Engineer: The target is a Comamonas protein involved in mRNA turnover and stability: MKVSFFWIFSQDEKYPDCCTDIISEDGVDILACLLNDDGGQGYKNSIEWIDYGISKINKVIGNELKDFSWDRDSWGVNLRDDMAVIYSLLDDEYFVTMKINDFYDVLLRWRDFLNEDGENSVVVQK

The starting minibinder is: QREEERREEVLAELQEVFREAGRLARRFYRENGRRPTEEELEELSEEAERRIEELLEEVVVTPRQVIALAGQSGASANPVLSALAKVRERRRQ

Modelled complex:
């Protein structure tokens, strides 16, 4: 699995973006869509939401929770057993799947990338 | 071929509409420290709604393709969702 994180500077705004190889049947980077979903509040506001998700996902991996569903404004993820199902809230049959441990690792790295706050912008590969 | 080029242009314009709507929502949150009210959301989504409606008259796009473009644009902001919902409601009638 390959993941790249980077910062975009456009007009009066700095915002994060990413590229992954978690591609839907119709060629869309759905994992990137989920990571970019900031609920209209900006990427800094996402960190608390991500930390909450990380905590719960760790419990699913550790068998303390049977499953966990976690969503934003447009995209969500269902975590159960060893799988993550990332789906659109507007069409829940529009989804991709990946291993829960891979999702967890990407989420940790995305959180760390957001905490860097763009001062030393880097392309992060996994 | 010429029709395919126009389709790509329309899809690119849709992406930009979604990006701008997202930018407006993030700006609102930055300036006000809260999410917009329903009335404020309607104001924020007005331009996006108009533009989306115009663009969808030029090219046939499935609902899933619109969802994909919005997601790829980083446009998960409330104004984009409001505009999409209103356009979808009108097309159903």
């Amino acid at each position: 699995m390959k993941v790249s994180f980077f910062w975009i500077f456009s007009q009066d705004e700095k915002y994060p973006d990413c590229c992954t190889d978690i591609i839907s049947e119709d060629g869309v980077d759905i994992l990137a869509c989920l990571l970019n979903d900031d609920g209209g509040q900006g990427y800094k506001n996402s960190i608390e939401w991500i930390d909450y998700g990380i905590s719960k996902i760790n419990k699913v991996i550790g068998n303390e929770l049977k499953d966990f569903s976690w969503d934003r404004d447009s995209w969500g993820v269902n975590l159960r057993d060893d799988m993550a199902v990332i789906y659109s809230l507007l069409d829940d049959e529009y989804f991709v799947t990946m291993k829960i441990n891979d999702f967890y690792d990407v989420l940790l790295r995305w959180r760390d990338f957001l905490n860097e706050d763009g001062e030393n912008s880097v392309v992060v590969q996994k | 071929q010429r029709e395919e080029e126009r389709r790509e242009e329309v899809l690119a314009e849709l992406q930009e509409v979604f990006r701008e709507a997202g930018r407006l929502a993030r700006r609102f949150y930055r300036e006000n420290g809260r999410r917009p009210t329903e009335e404020e959301l309607e104001e924020l989504s007005e331009e996006a709604e108009r533009r989306i409606e115009e663009l969808l008259e030029e090219v046939v796009v499935t609902p899933r393709q619109v969802i994909a473009l919005a997601g790829q644009s980083g446009a998960s902001a409330n104004p984009v969702l409001s505009a999409l919902a209103k356009v979808r409601e009108r097309r159903r009638q």

Analyst: Every structure and effect on binding here is a computed prediction, not a measurement.

Engineer: Should I expect R19H/A68G to leave binding intact, or change it?

Analyst: Leave it intact, by prediction, so the starting design remains the parent. His19 in the binder's first helix gains a hydrogen bond and packing with target Tyr15. In the third helix, removing Ala68's methyl group loosens contact with target Val28 and Tyr94. Gain and loss may cancel.

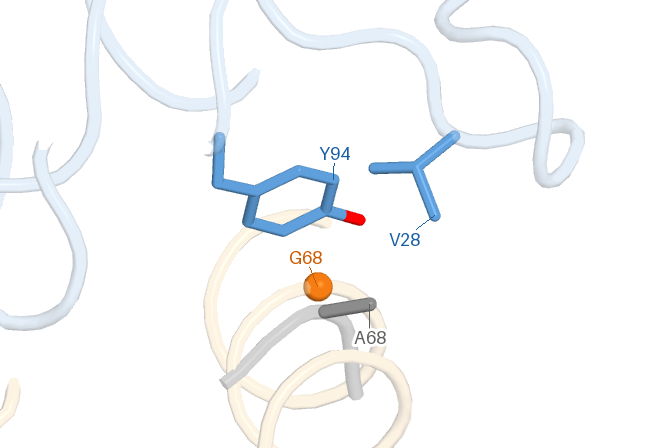
A68G beside target Val28 and Tyr94, with the old side chain gray, the new orange and target residues blue. Only one of the repeated predictions is pictured each time, with dashes for its possible hydrogen bonds; the text counts only contacts that most of the models share.

Engineer: Does I67M/Q72M reduce affinity for the target?

Analyst: Yes, predicted affinity falls sharply, and the complex cannot be modelled reliably. In the parent's third helix, Ile67 sits against target Trp75, Leu90 and Tyr94, and Gln72 against Val28. Flexible methionine may fit that hydrophobic patch less well than branched isoleucine, but either mutation could be responsible.

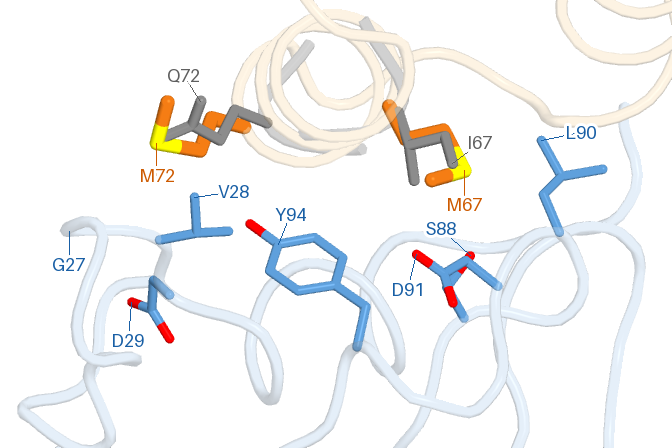
I67M/Q72M near target Val28, Leu90 and Tyr94.

Engineer: Does the binder bind better with R64V/L81N?

Analyst: No, far worse in the prediction, with no dependable placement. The parent's Arg64, in the third helix, forms a salt bridge with target Asp91 and lies against Tyr94, while Leu81, in the fourth, meets target Leu90. Valine cannot supply that charge, and polar asparagine is a poor partner for leucine.

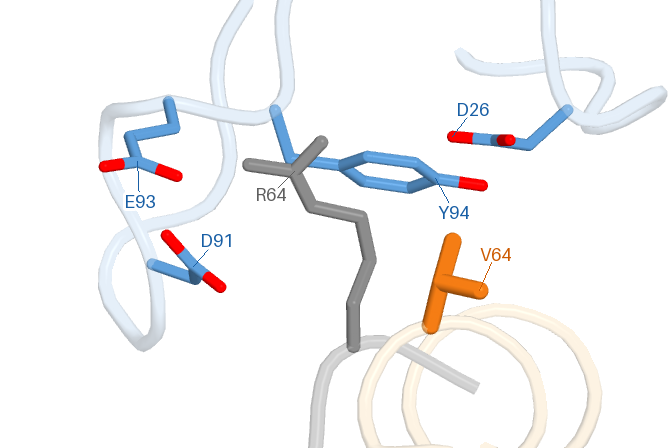
R64V near target Asp91 and Tyr94.

Engineer: Would R30D/N78Y change binding?

Analyst: It is predicted to stay much the same, so neither mutation is kept. Binder position 30 has no lasting target contact with either residue. Tyr78 in the fourth helix reaches target Leu90, where asparagine only brushed Asp73, but that added contact brings no net benefit.

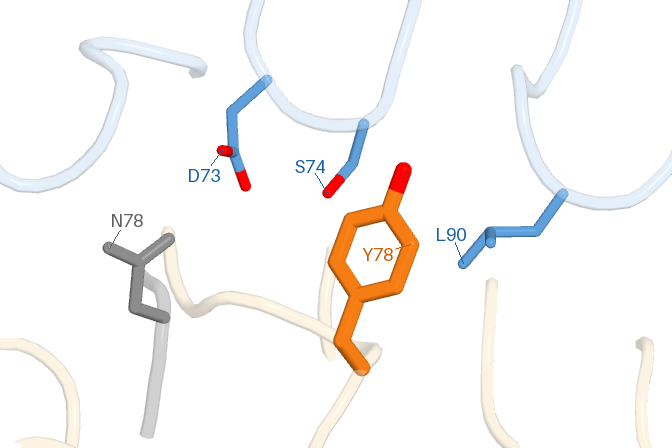
N78Y near target Asp73 and Leu90, with the old binder overlaid on the new pose.

Engineer: Does R23L/Y29L/R35A/A68V weaken binding?

Analyst: Yes, drastically by prediction, leaving no trustworthy pose. Three polar anchors go at once: binder Arg23 bonded to target Gln11 and Glu13, Tyr29 to Asn45, and loop residue Arg35 to Asp73 and the Gly39 backbone. Their replacements lack hydrogen-bonding side chains, and valine adds bulk at 68. The blame cannot be divided.

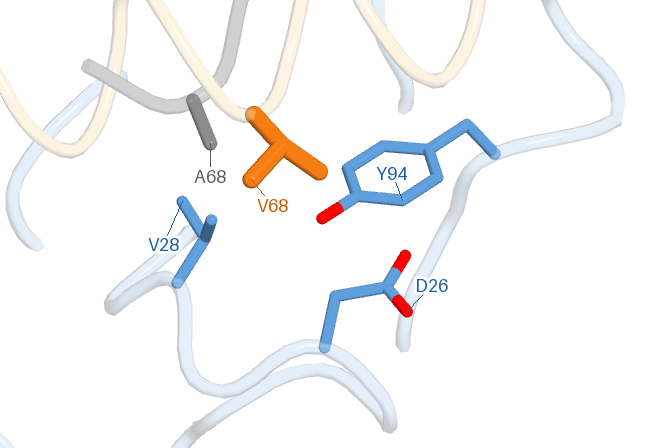
A68V near target Asp26, Val28 and Tyr94.

Engineer: Is binding better with R35K/G74Q?

Analyst: Yes, predicted binding improves, and this variant becomes the parent. Both are binder loop positions. Lys35 gives up arginine's bonds to target Gly39 and Asp73 and rests against Gln41. Gln74 supplies a side chain to meet target Asn36, which glycine only grazed. Binder Arg26 also switches its salt bridge from target Glu13 to Asp38, and Leu84 settles against target Leu90. Either mutation could drive the gain.

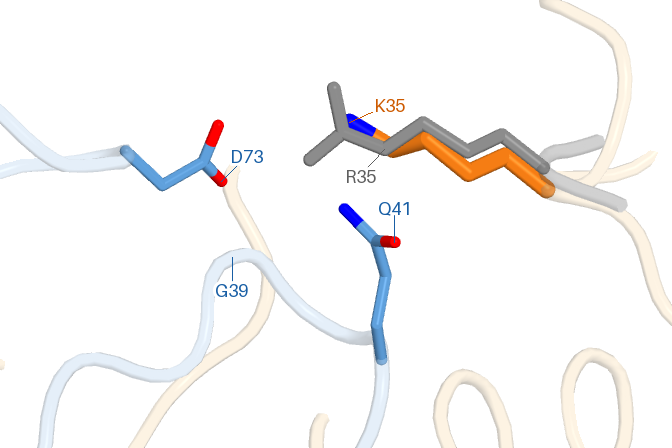
R35K near target Gly39, Gln41 and Asp73.

Engineer: Should I expect R64M/R88M to leave binding intact?

Analyst: No, expect a large loss, with a shifted pose. Met64 still lies against target Asp91 and Tyr94 but cannot form the salt bridge. In the binder's fourth helix, Met88 loses arginine's hydrogen bond to the target's Leu90 backbone. This suggests that packing alone cannot replace these polar contacts.

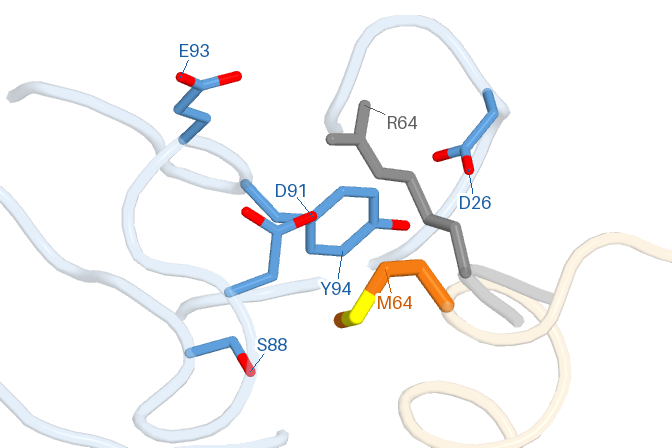
R64M near target Asp91 and Tyr94.

Engineer: Does Q15A/R19H/S76G/R91E reduce affinity?

Analyst: No, predicted affinity rises, and all four pass into the new parent. His19 stacks against target Tyr15 and hydrogen-bonds to it, where arginine made only glancing contact. Binder positions 15, 76 and 91 have no stable target contact before or after. Histidine is the likeliest contributor, though it is not tested alone and gave no net gain alongside A68G.

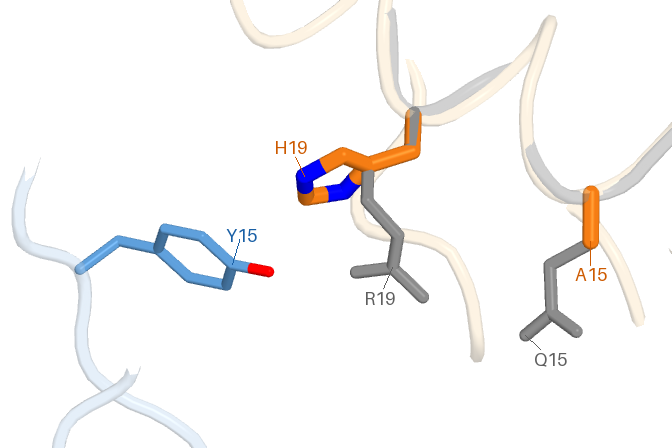
R19H and Q15A near target Tyr15.

Engineer: Does the binder bind better with Y29R/A68R?

Analyst: No, it is modelled as much worse. Arg29 hydrogen-bonds to target Gln41 and Asn45 but loses the aromatic ring's packing against Asn45. Arg68 keeps target Val28 and loses Tyr94. A long, charged side chain probably suits that hydrophobic spot poorly, and the new hydrogen bonds do not rescue the variant.

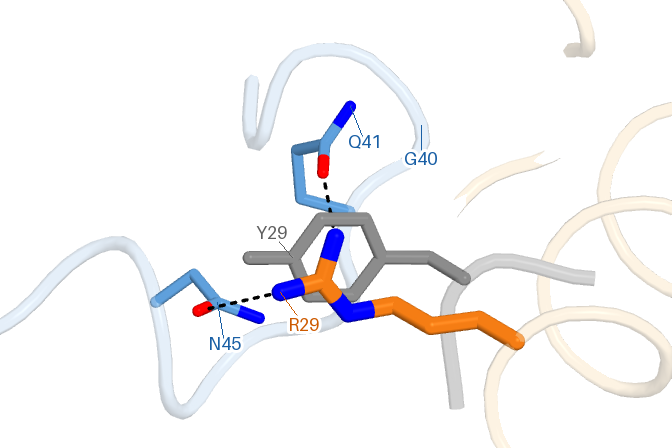
Y29R near target Gly40, Gln41 and Asn45.

Engineer: What should I expect from Y29E/A77G?

Analyst: A steep predicted decline, with no reliable pose. Glutamate replaces the ring lying against target Gln41 and Asn45 and brings negative charge toward an acidic target. Binder Ala77 only skimmed target Asp73, but glycine there might destabilize the fourth helix.

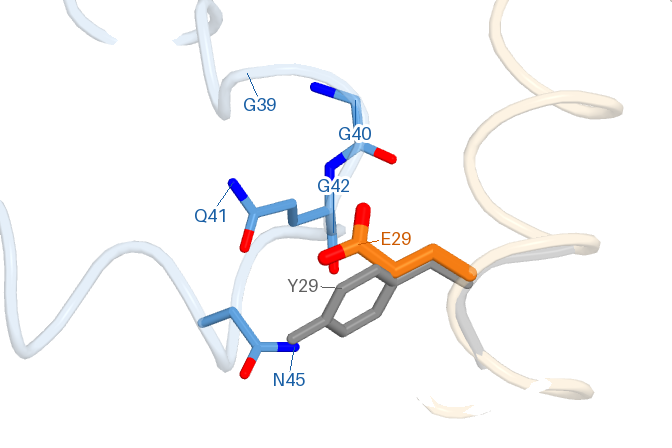
Y29E near target Gln41 and Asn45, with the variant overlaid on the earlier design's pose.

Engineer: Does A25G/R64Q/Q72R/Q74M lower affinity?

Analyst: Yes, heavily in the prediction, and the binder's placement is uncertain. Neutral Gln64 cannot form a salt bridge with target Asp91. Methionine cannot reproduce the hydrogen bond that the parent's Gln74 side chain can offer the target's Pro16 backbone. Arg72 puts charge beside target Val28, and Gly25 may loosen the first helix. Any could contribute.

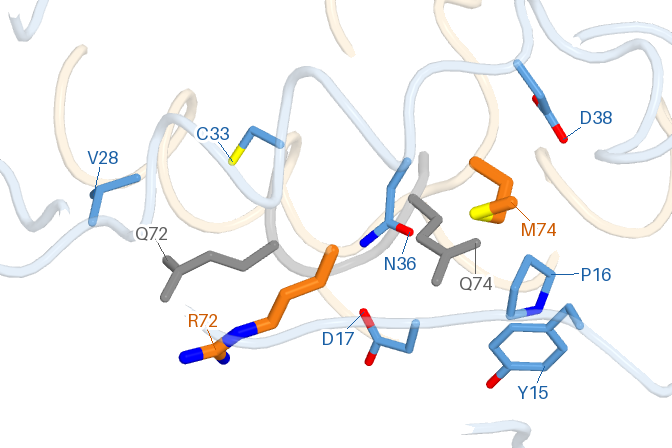
Q74M and Q72R near target Tyr15, Pro16, Val28 and Asn36.

Engineer: Is binding stronger with H19F/R27H/Y29L/K35M?

Analyst: No, it is predicted to be weaker. Phe19 keeps the packing with target Tyr15 but has no ring nitrogen for the hydrogen bond. Leu29 holds target Gln41 and loses Asn45, while Met35 meets Gln41 as lysine did. His27, in the first helix, gains a hydrogen bond to target Glu13, apparently too little to compensate.

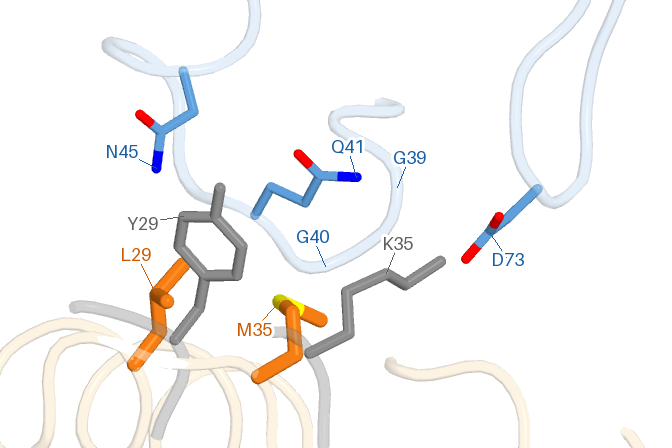
Y29L and K35M near target Gln41, Asn45 and Asp73.

Engineer: Would R64E/L84K leave binding intact?

Analyst: No, predicted binding deteriorates badly, and no credible pose emerges. Glu64 puts a negative charge where arginine paired with target Asp91, which should be repulsive. Lys84 replaces the hydrophobic partner of target Leu90 with a charged one.

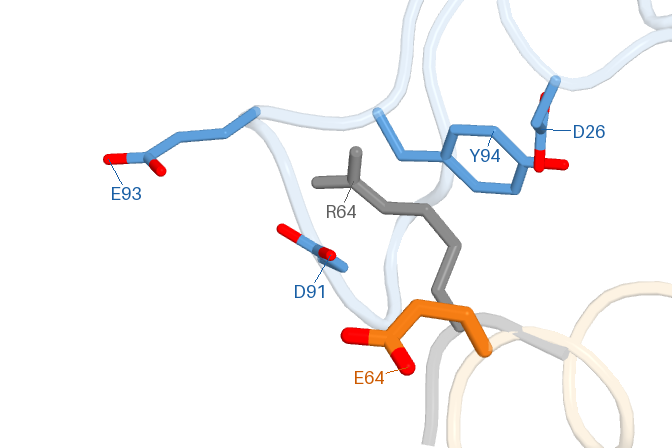
R64E near target Asp26, Asp91 and Tyr94, with the variant overlaid on the earlier design's pose.

Engineer: Does R27E/R64Q/A68L/L81R reduce affinity?

Analyst: Yes, the computed drop is large. Gln64 leaves target Asp91 and Tyr94 for the Asp26 backbone. Leu68 only grazes target Gly27 and Val28, so the larger side chain actually packs less. Glu27 loses a faint contact with target Glu13, while Arg81 gains one with Leu90. The disruption along the binder's third helix seems the likeliest cause.

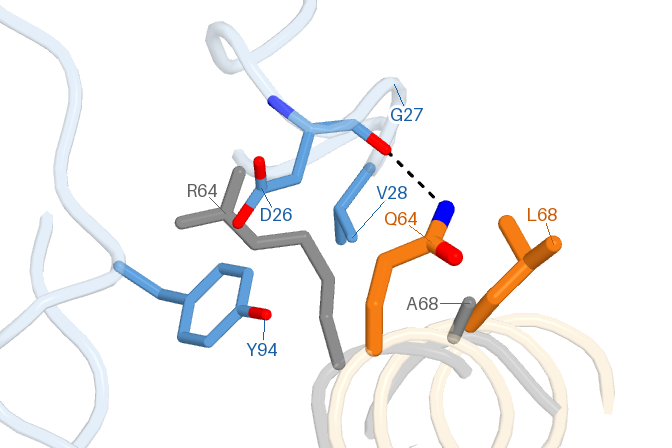
R64Q and A68L near target Asp26, Val28 and Tyr94, with the old binder overlaid on the new pose.

Engineer: Does the binder do better with H19N/E20K?

Analyst: No, far worse by prediction. Asn19 is polar but shorter and ringless, and loses both interactions with target Tyr15. Lys20 drops a marginal contact with target Gln11, and nearby binder Arg23 loses its salt bridge to target Glu13. The damage appears to spread along the first helix.

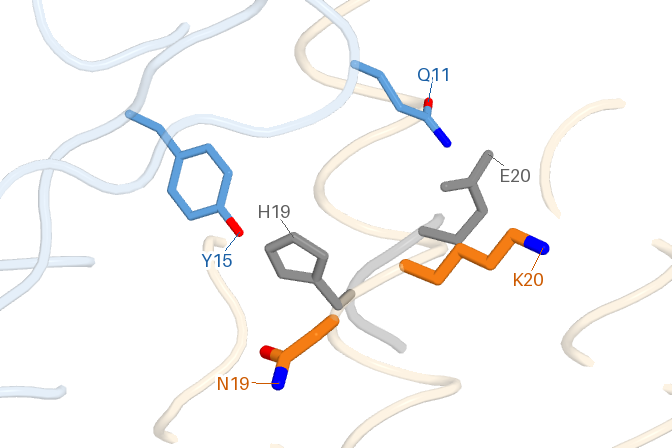
H19N/E20K near target Gln11 and Tyr15.

Engineer: Should I expect A25Q/K35N to change binding?

Analyst: Yes, for the better in the prediction, making this the new parent. Gln25 extends from the first helix to lie against target Gly40, which alanine scarcely reached. Asn35 hydrogen-bonds to target Gln41, where lysine only packed. Binder Arg23 shifts its salt bridge from target Glu13 to Asp12, and Arg26 from Asp38 to Glu13. Both new amides plausibly suit this exposed, glycine-rich target loop, though their effects cannot be separated.

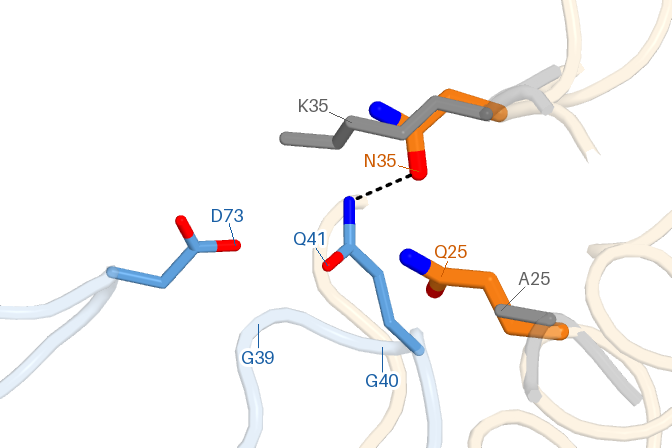
K35N and A25Q near target Gly39, Gly40 and Gln41.

Engineer: Does Y29T/R64K weaken binding?

Analyst: Yes, greatly, as modelled. Small Thr29 hardly reaches target Gln41 and loses Asn45. Lys64 keeps the positive charge, yet loses the Asp91 salt bridge and the packing with target Tyr94. Arginine's reach and flat guanidinium group may matter as well as its charge.

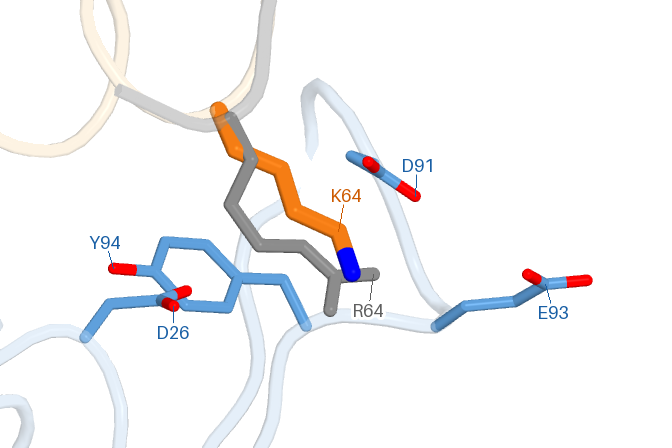
R64K near target Asp26, Asp91 and Tyr94.

Engineer: Is binding better with A68F/L84M?

Analyst: No, it is predicted to be much worse, so the parent stands. Met84 preserves leucine's contact with target Leu90. Phe68 keeps target Val28 but loses Tyr94, and binder Gln72 comes away from Val28. The ring is probably too bulky for the space alanine fills.

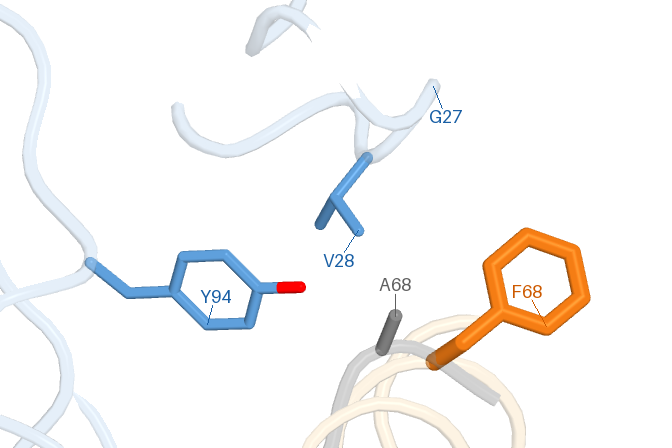
A68F near target Gly27, Val28 and Tyr94.

Engineer: Which design comes out best overall?

Analyst: The one carrying Q15A/R19H/A25Q/R35N/G74Q/S76G/R91E, with a confidently modelled interface and far better predicted binding than the start: QREEERREEVLAELAEVFHEAGRLQRRFYRENGRNPTEEELEELSEEAERRIEELLEEVVVTPRQVIALAGQSQAGANPVLSALAKVRERERQ

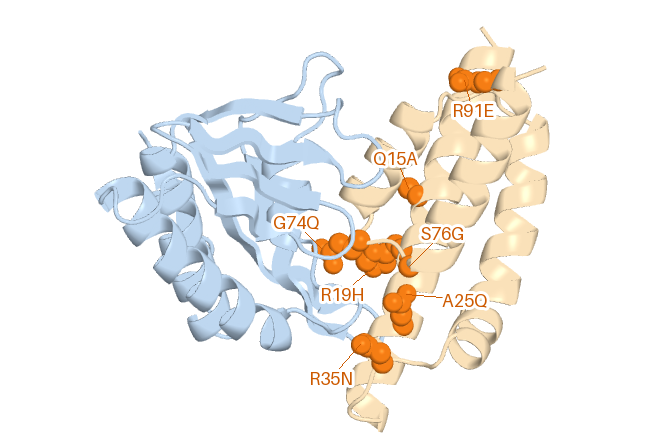
The final complex, with the target pale blue, the binder pale orange and side chains that differ from the start as orange spheres.

Engineer: What does this target want from a binder?

Analyst: The predictions favor a close fit around target Val28, Trp75, Leu90 and Tyr94, supplied by branched Ile67, small Ala68, Gln72 and hydrophobic Leu84. Beside them, binder Arg64 pairs with target Asp91, and Arg88 bonds to the Leu90 backbone.

Along the first helix, they favor His19, which can both stack and hydrogen-bond with target Tyr15, and aromatic Tyr29 against Gln41 and Asn45. Arginines at 23, 26, 27 and 30 meet the target's acidic Asp12 and Glu13, although the one at 30 seemed dispensable earlier. Neutral amides suit binder positions 25, 35 and 74, which reach target Gly40, Gln41 and the Tyr15, Pro16 and Asn36 patch, respectively.

They argue against replacing binder Arg64, even with lysine, removing the ring at 29, or putting anything larger than alanine at 68. Every variant doing so fares worse, but mutations always come in groups, so these preferences are inferences from recurring patterns.